User: The target is the DUF4347 domain-containing protein from Actinoplanes tereljensis.

Target sequence: MPVTDHPPLNVASPDCAKAFYAGLHPRCVRLHHAAGLADLRRVLARHRAAGLITLDLIGHSTRHHHLLRLGATPIDMLNPVVARFFRTLTLPPTIAAVRLLGCETAVSDAGRRTLRLLAHALRIPVYGTLAPLLKSHSNADGFDPAFRHLLVEAAALPTGAGRW

Starting minibinder: GEEDMRLAQRIYDVVKRLLRAEPSEQRAIIAELRRLLKEFARRGRSGPGAAEVREILENVLEFIAESPRMRRIFALQGVDIEEFLRSIDES

Co-folded model of the target and the binder:
Amino acid sequence: MPVTDHPPLNVASPDCAKAFYAGLHPRCVRLHHAAGLADLRRVLARHRAAGLITLDLIGHSTRHHHLLRLGATPIDMLNPVVARFFRTLTLPPTIAAVRLLGCETAVSDAGRRTLRLLAHALRIPVYGTLAPLLKSHSNADGFDPAFRHLLVEAAALPTGAGRW
Amino acid sequence: GEEDMRLAQRIYDVVKRLLRAEPSEQRAIIAELRRLLKEFARRGRSGPGAAEVREILENVLEFIAESPRMRRIFALQGVDIEEFLRSIDES
């Protein structure tokens, strides 16, 4: 089974939940909210699952760099505070991949570097998006596997000058 | 320590500002960035926390070296990006 086909644990930014997931997608049973990194840690500390899952972070992307936001906090690994958080984060072993589900999270220089550095820090596959995400790209459980072609793994992204 | 992280956050803010800047502002921001990175590199040579400083510095320098947008900005401003990066390491 491809890693992108595991059921998601959905963690949505509160400003996204109103417009995109929470109240407008009533069949999404594994939905939590995070207004920042402290909330994300709390969701992960309380999470239990019997089998493998993806961790789906859902939010609007920043205007200029297309970085996923949780509340007011962009997930930007160039930010030393954000980088330290993910380097010290312990993921539950049932999390098989992390997916940054904002619009075009794999397009900008900062976004692509964030995906690579997250994959390194978390030691599991990390995915971003090459296109805007629409409500129709989700089903009752979250992101619809029929649209996995919109996702790109950090390891598949081009690197500058042959450096990794 | 805490002073190192404040400088690191300043560098991050300057990088963001450079990426958004109009061409007329870019050369001055590049000069500010060079100054901050040289100071940060000096802090990474020795002492407690030097390893984290070097890790943060390496992350920023690799971004600058790899980013097509940064390379376009440096080229537009007539700043030799390879000399810029080398000057940080030699400070």
């Amino acid at each position: 089974m491809p890693v992108t086909d595991h059921p998601p644990l959905n963690v949505a930014s509160p400003d996204c939940a109103k417009a995109f997931y929470a109240g407008l997608h009533p069949r999404c049973v594994r939905l939590h909210h995070a207004a920042g990194l402290a909330d994300l840690r709390r969701v992960l500390a309380r999470h239990r699952a019997a089998g493998l899952i993806t961790l789906d972070l859902i939010g609007h992307s920043t205007r200029h760099h297309h970085l996923l936001r949780l509340g007011a906090t962009p997930i930007d690994m160039l930010n030393p505070v954000v980088a330290r958080f993910f380097r010290t984060l312990t993921l539950p072993p049932t999390i098989a991949a992390v997916r940054l589900l904002g619009c075009e999270t794999a397009v900008s220089d900062a976004g692509r570097r964030t995906l690579r550095l997250l994959a390194h820090a978390l030691r599991i596959p990390v995915y971003g998006t090459l296109a805007p995400l629409l409500k129709s790209h989700s089903n009752a459980d979250g992101f619809d596997p029929a649209f996995r072609h919109l996702l790109v793994e950090a390891a598949a992204l081009p690197t500058g000058a042959g450096r990794w | 320590g805490e002073e190192d992280m404040r400088l690191a956050q300043r560098i991050y803010d300057v990088v963001k500002r450079l990426l958004r800047a109009e061409p007329s502002e870019q050369r001055a921001i590049i000069a500010e960035l060079r100054r901050l990175l040289k100071e940060f590199a000096r802090r990474g040579r020795s002492g407690p926390g030097a390893a984290e400083v070097r890790e943060i510095l390496e992350n920023v320098l690799e971004f600058i070296a790899e980013s097509p947008r940064m390379r376009r900005i440096f080229a537009l401003q007539g700043v030799d990006i390879e000399e810029f990066l080398r000057s940080i390491d030699e400070s």

Expert: All structures and binding outcomes here are computational predictions, not measurements.

User: How does the binder mutation Phe63Asp compare with the starting design in affinity?

Expert: It is predicted to fall far short. The binder's Phe63, in helix 3, rests against the target's Leu78, Asp109, Ala110 and Arg113, and with aspartate there is no reliable bound structure. Removing the ring and putting a negative charge near Asp109 probably both hurt. The starting design remains the parent.

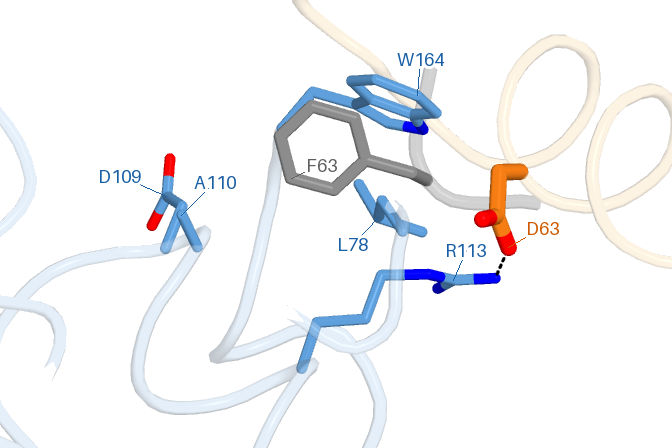
Phe63Asp, with the old side chain in gray, the new one in orange, and target residues Leu78, Asp109, Ala110 and Arg113 in blue. Dashes in these pictures mark polar contacts in a single prediction; only those that persist from model to model count as bonds in the text.

User: How do Tyr12Asn and Arg69Tyr together affect the bound state?

Expert: The modelled bound state is greatly destabilised. In the parent, Tyr12 of helix 1 hydrogen-bonds to the target's Asp76 and lies against Leu78, Asn79 and Pro80, while the backbone of Arg69, in helix 4, bonds to the target's Asp109. The candidate cannot be placed with confidence. Losing the broad tyrosine surface is a plausible cause, but the two effects cannot be separated, and neither mutation is kept.

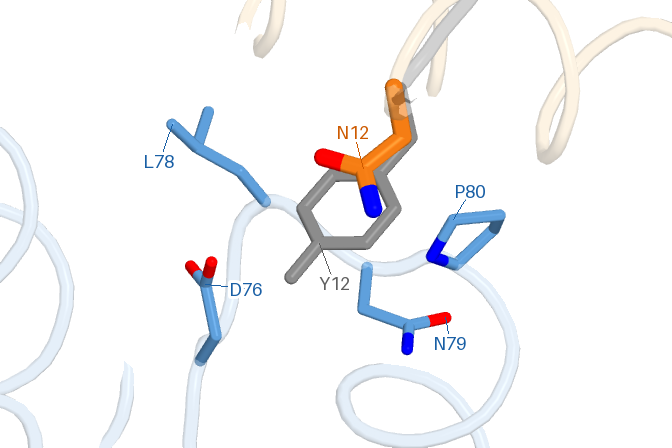
Tyr12Asn laid onto the parent's pose, beside target residues Asp76, Leu78, Asn79 and Pro80.

User: Would Met5Glu with Phe63Tyr mature affinity?

Expert: No, the pair sharply erodes predicted affinity and is dropped. In binder helix 1, Met5 packs against the target's Pro80 and Arg84, whereas Glu5 only forms a salt bridge with Arg84. The binder's Tyr63 holds on to the target's Leu78 and Arg113 but not Asp109 or Ala110. Binder residues Gln9, Glu55 and Ser67 also lose contacts. Either mutation could be responsible.

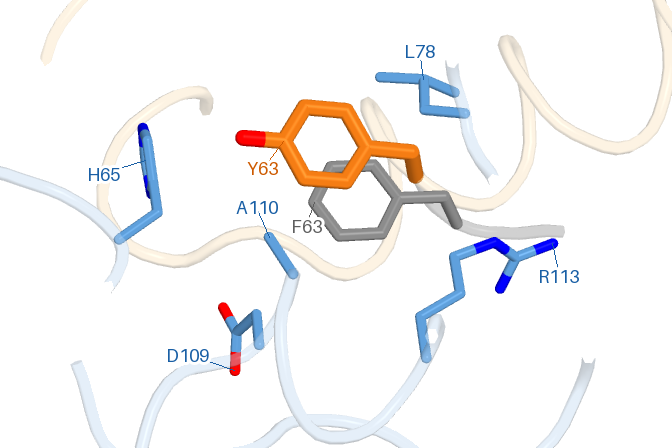
Phe63Tyr with target residues Leu78, Asp109, Ala110 and Arg113.

User: How does Met5Leu alone compare with the parent?

Expert: Its predicted affinity is far lower, so the parent stands. Leucine still meets the target's Pro80 but no longer reaches Arg84. Being hydrophobic is apparently not enough at this position.

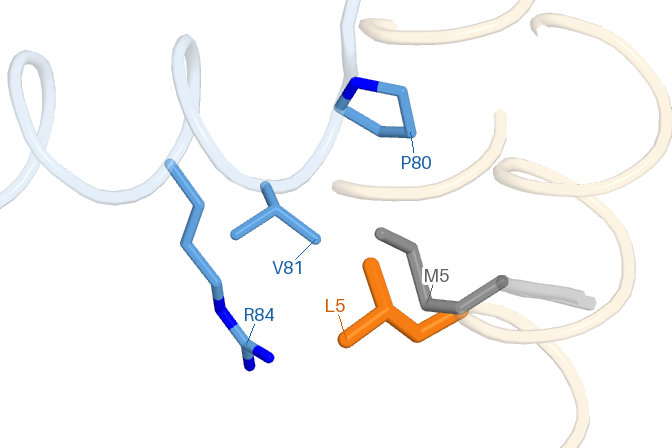
Met5Leu with target residues Pro80, Val81 and Arg84.

User: What does Ala8Phe do to the bound state?

Expert: It is predicted to destabilise it severely. Ala8, in binder helix 1, sits against the target's Pro80, and the candidate has no dependable pose. There is probably no room for a phenyl ring, and alanine stays.

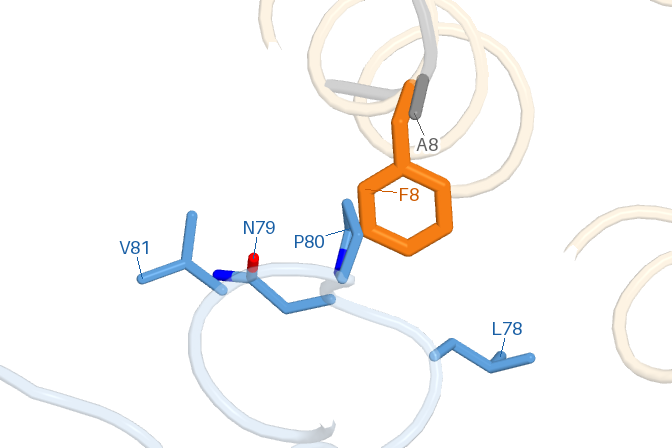
Ala8Phe laid onto the parent's pose, near target residues Leu78, Asn79, Pro80 and Val81.

User: Is Met5Ile an affinity-maturing mutation?

Expert: No, predicted affinity stays about flat, and the parent keeps methionine. Isoleucine retains the packing against the target's Arg84 and gives up Pro80, the reverse of leucine. This suggests that nonpolar contact with the long arginine side chain is the more valuable of the two.

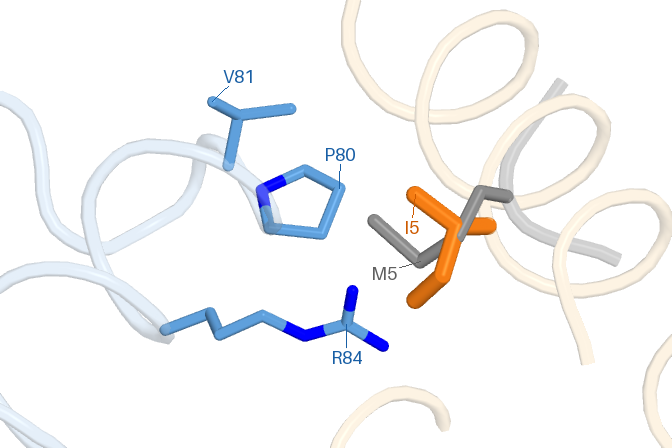
Met5Ile with target residues Pro80, Val81 and Arg84.

User: How does Glu55Tyr measure up against the parent?

Expert: It is predicted to outperform it, and becomes the new parent. Glu55, in binder helix 3, both lies along the target's Arg87 and pairs with its charge, while tyrosine keeps only the packing. The pose shifts, and the binder's Leu19, Arg20 and Glu52 lose contact with the target's His65, His64 and Arg87, respectively. Aromatic rings often sit well against arginine, but the gain could also come from removing glutamate or from the shift itself.

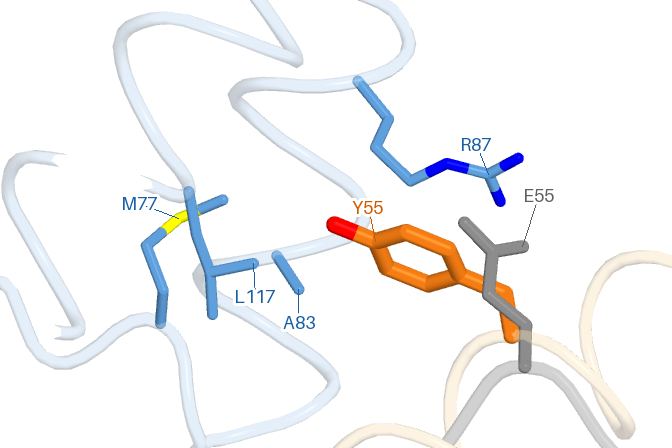
Glu55Tyr with target residues Met77, Ala83, Arg87 and Leu117.

User: How would you characterise the impact of Ser67Leu on the bound state?

Expert: The computed bound state is much less stable, so the parent is unchanged. Ser67, in a binder loop, has no consistent target contact in this parent, and the candidate yields no trustworthy pose. The contacts do not explain the loss.

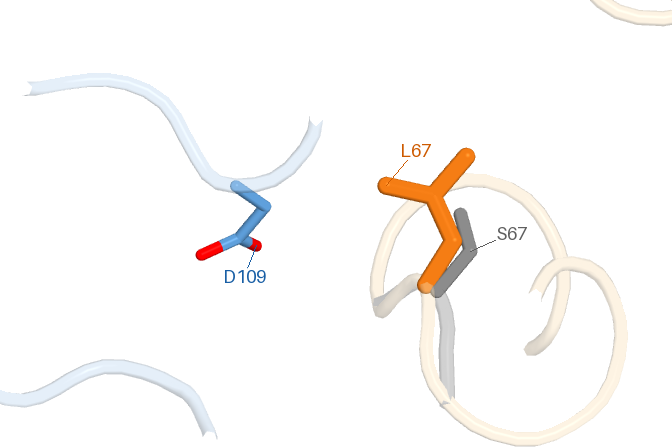
Ser67Leu laid onto the parent's pose, beside target residue Asp109.

User: Would Ala8Gly with Leu85Ile mature affinity?

Expert: No, expected affinity is about the same, and neither is carried forward. The binder's Gly8 only grazes the target's Pro80, and position 85, in helix 5, has no lasting target contact with either side chain. The binder's Tyr12 also loses Pro80, while its Arg20 and Phe63 pick up the target's His64 and Asp109, perhaps compensating.

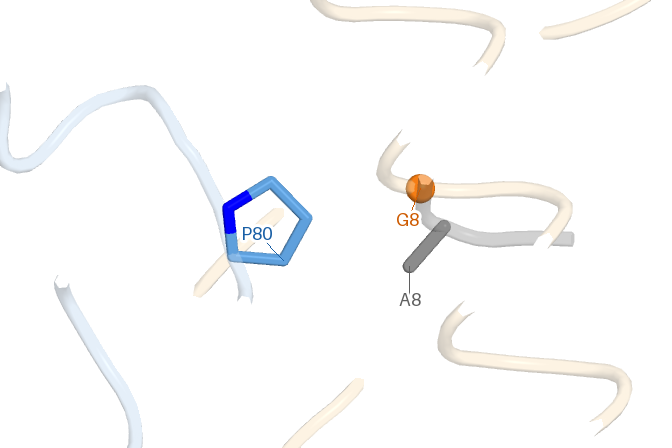
Ala8Gly with target residue Pro80.

User: How does a candidate with Phe63Gln and Glu90Ser compare with the parent?

Expert: It falls far short in predicted affinity and is set aside. Glutamine touches the target's Leu78 and Arg113, just as phenylalanine does, and binder position 90, in helix 5, makes no stable target contact before or after. A flexible polar side chain may replace the ring poorly, though an indirect effect of Glu90Ser cannot be excluded.

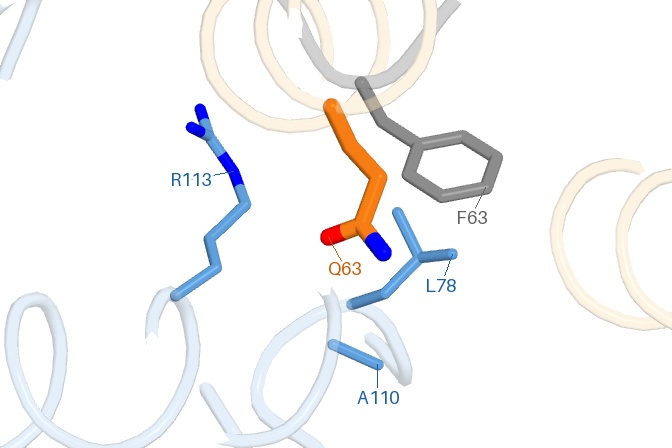
Phe63Gln with target residues Leu78, Ala110 and Arg113.

User: What is the impact of Glu52Lys with Phe63His on the bound state?

Expert: It is strongly destabilised in the prediction, and both are discarded. The parent's Glu52, in helix 3, forms a salt bridge with the target's Arg84, and its Phe63 covers the target's Leu78 and Arg113. No convincing pose emerges for the candidate. Lysine may repel Arg84, and histidine offers less hydrophobic surface, so both could contribute.

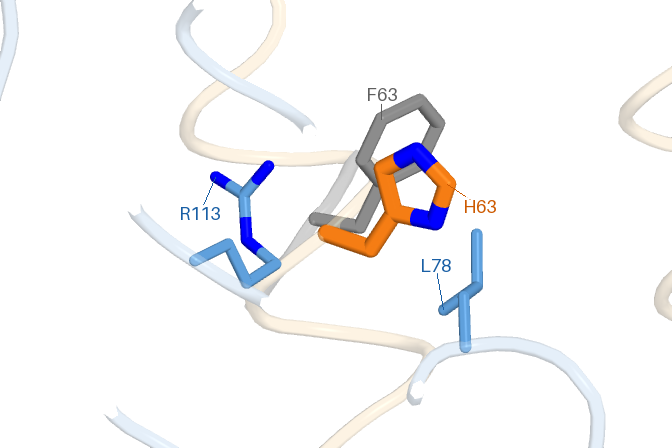
Phe63His laid onto the parent's pose, with target residues Leu78 and Arg113.

User: Would Phe63Tyr with Pro68Arg count as affinity-maturing?

Expert: Yes, the pair improves predicted affinity and gives the new parent. Tyr63 preserves the ring's contacts with the target's Leu78 and Arg113. In binder helix 4, Pro68 only brushes the target's Asp109, and Arg68 brushes both Asp109 and Arg163. The clearer gains lie elsewhere: the binder's Asn59 adds hydrogen bonds to the target's Met77 backbone and Arg113, and its Glu66 forms a salt bridge with the target's Arg116. Helix 3 may be better seated, though neither mutation can take sole credit.

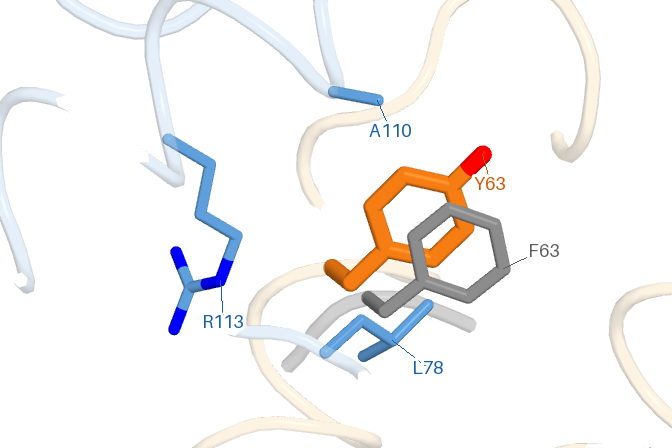
Phe63Tyr with target residues Leu78, Ala110 and Arg113.

User: How does Tyr63His with Arg68Val compare with that parent?

Expert: It is predicted to bind less well, so the binder keeps Tyr63 and Arg68. Histidine still meets the target's Leu78 and Arg113, and valine only skims Asp109. The binder's Asn59 loses its hydrogen bonds to the target's Met77 and Arg113 and leans on Leu117 instead, which may account for the decline.

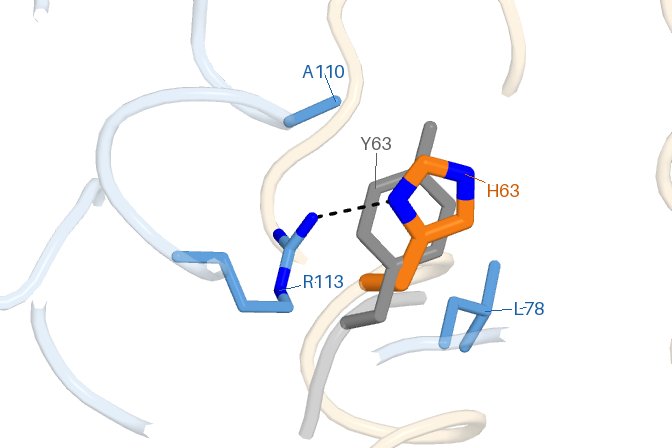
Tyr63His with target residues Leu78, Ala110 and Arg113.

User: How does Tyr55His affect the bound state?

Expert: Its predicted stability is essentially unaltered, and tyrosine stays. Histidine lacks tyrosine's steady contact with the target's Arg87, but the binder's Glu52 regains its salt bridge to that arginine. One interaction may stand in for the other, so the tyrosine contact seems dispensable.

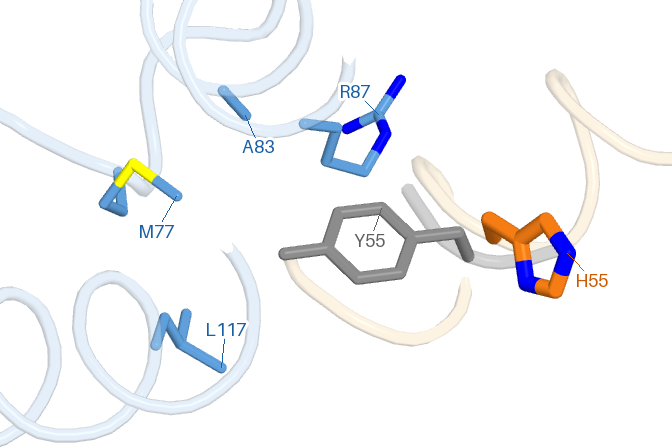
Tyr55His with target residues Met77, Ala83, Arg87 and Leu117.

User: Would Leu19Glu with Ser67Leu mature affinity?

Expert: Yes, predicted affinity rises, and both are kept. In binder helix 1, Leu19 hardly reaches the target's His65, whereas Glu19 rests against it and forms a hydrogen bond. In the binder's loop, Leu67 replaces serine's faint touch on the target's Asp109 with packing against Asp109 and Ala110. The binder's Lys16 gains a salt bridge to the target's Asp76 and its Arg68 bonds to the target's Gly162 backbone, while its Met5 loses the target's Val81.

Ser67Leu alone is very harmful in an earlier parent, so its effect may depend on the nearby Tyr63 and Arg68, or Leu19Glu may supply the gain.

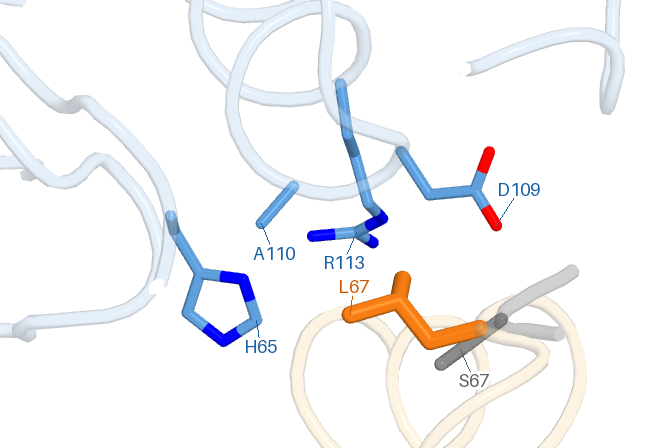
Ser67Leu with target residues His65, Asp109, Ala110 and Arg113.

User: Which design is best overall?

Expert: That candidate, which carries Leu19Glu, Glu55Tyr, Phe63Tyr, Ser67Leu and Pro68Arg. It is predicted to bind far better than the starting design, and its interface is modelled with confidence.

Final sequence: GEEDMRLAQRIYDVVKRLERAEPSEQRAIIAELRRLLKEFARRGRSGPGAAEVRYILENVLEYIAELRRMRRIFALQGVDIEEFLRSIDES

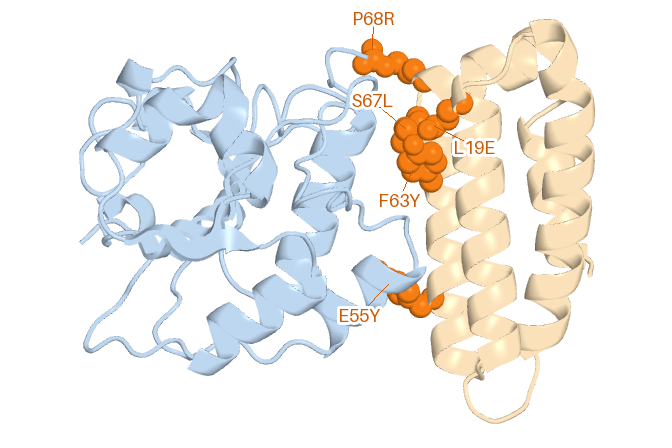
The final complex, with the target in pale blue, the binder in pale orange and the side chains that differ from the start as orange spheres.

User: What does this target want from a binder?

Expert: The predictions favor close packing around the target's Leu78 and Pro80, supplied by the binder's Ala8, Tyr12, Ile56, Val60 and a phenylalanine or tyrosine at 63. Position 8 should stay small, and position 5 does best with methionine or isoleucine against the target's Arg84.

Around that core, they favor polar partners. The binder's Glu52, Glu62 and Glu66 pair with the target's Arg84, Arg113 and Arg116, its Asn59 hydrogen-bonds to Met77 and Arg113, and tyrosine or histidine suits position 55. The best design also sets Lys16 by the target's Asp76, Glu19 by its His65, and Leu67 and Arg68 by its Asp109, though their separate contributions are unknown.

The predictions argue against bulk at binder position 8, leucine at 5 and aspartate at 63. With less certainty, because they come paired with other mutations, they also disfavor glutamine or histidine at 63, glutamate at 5, asparagine at 12 and lysine at 52. Leucine at 67 is favored only in combination, so it should not be assumed to help on its own.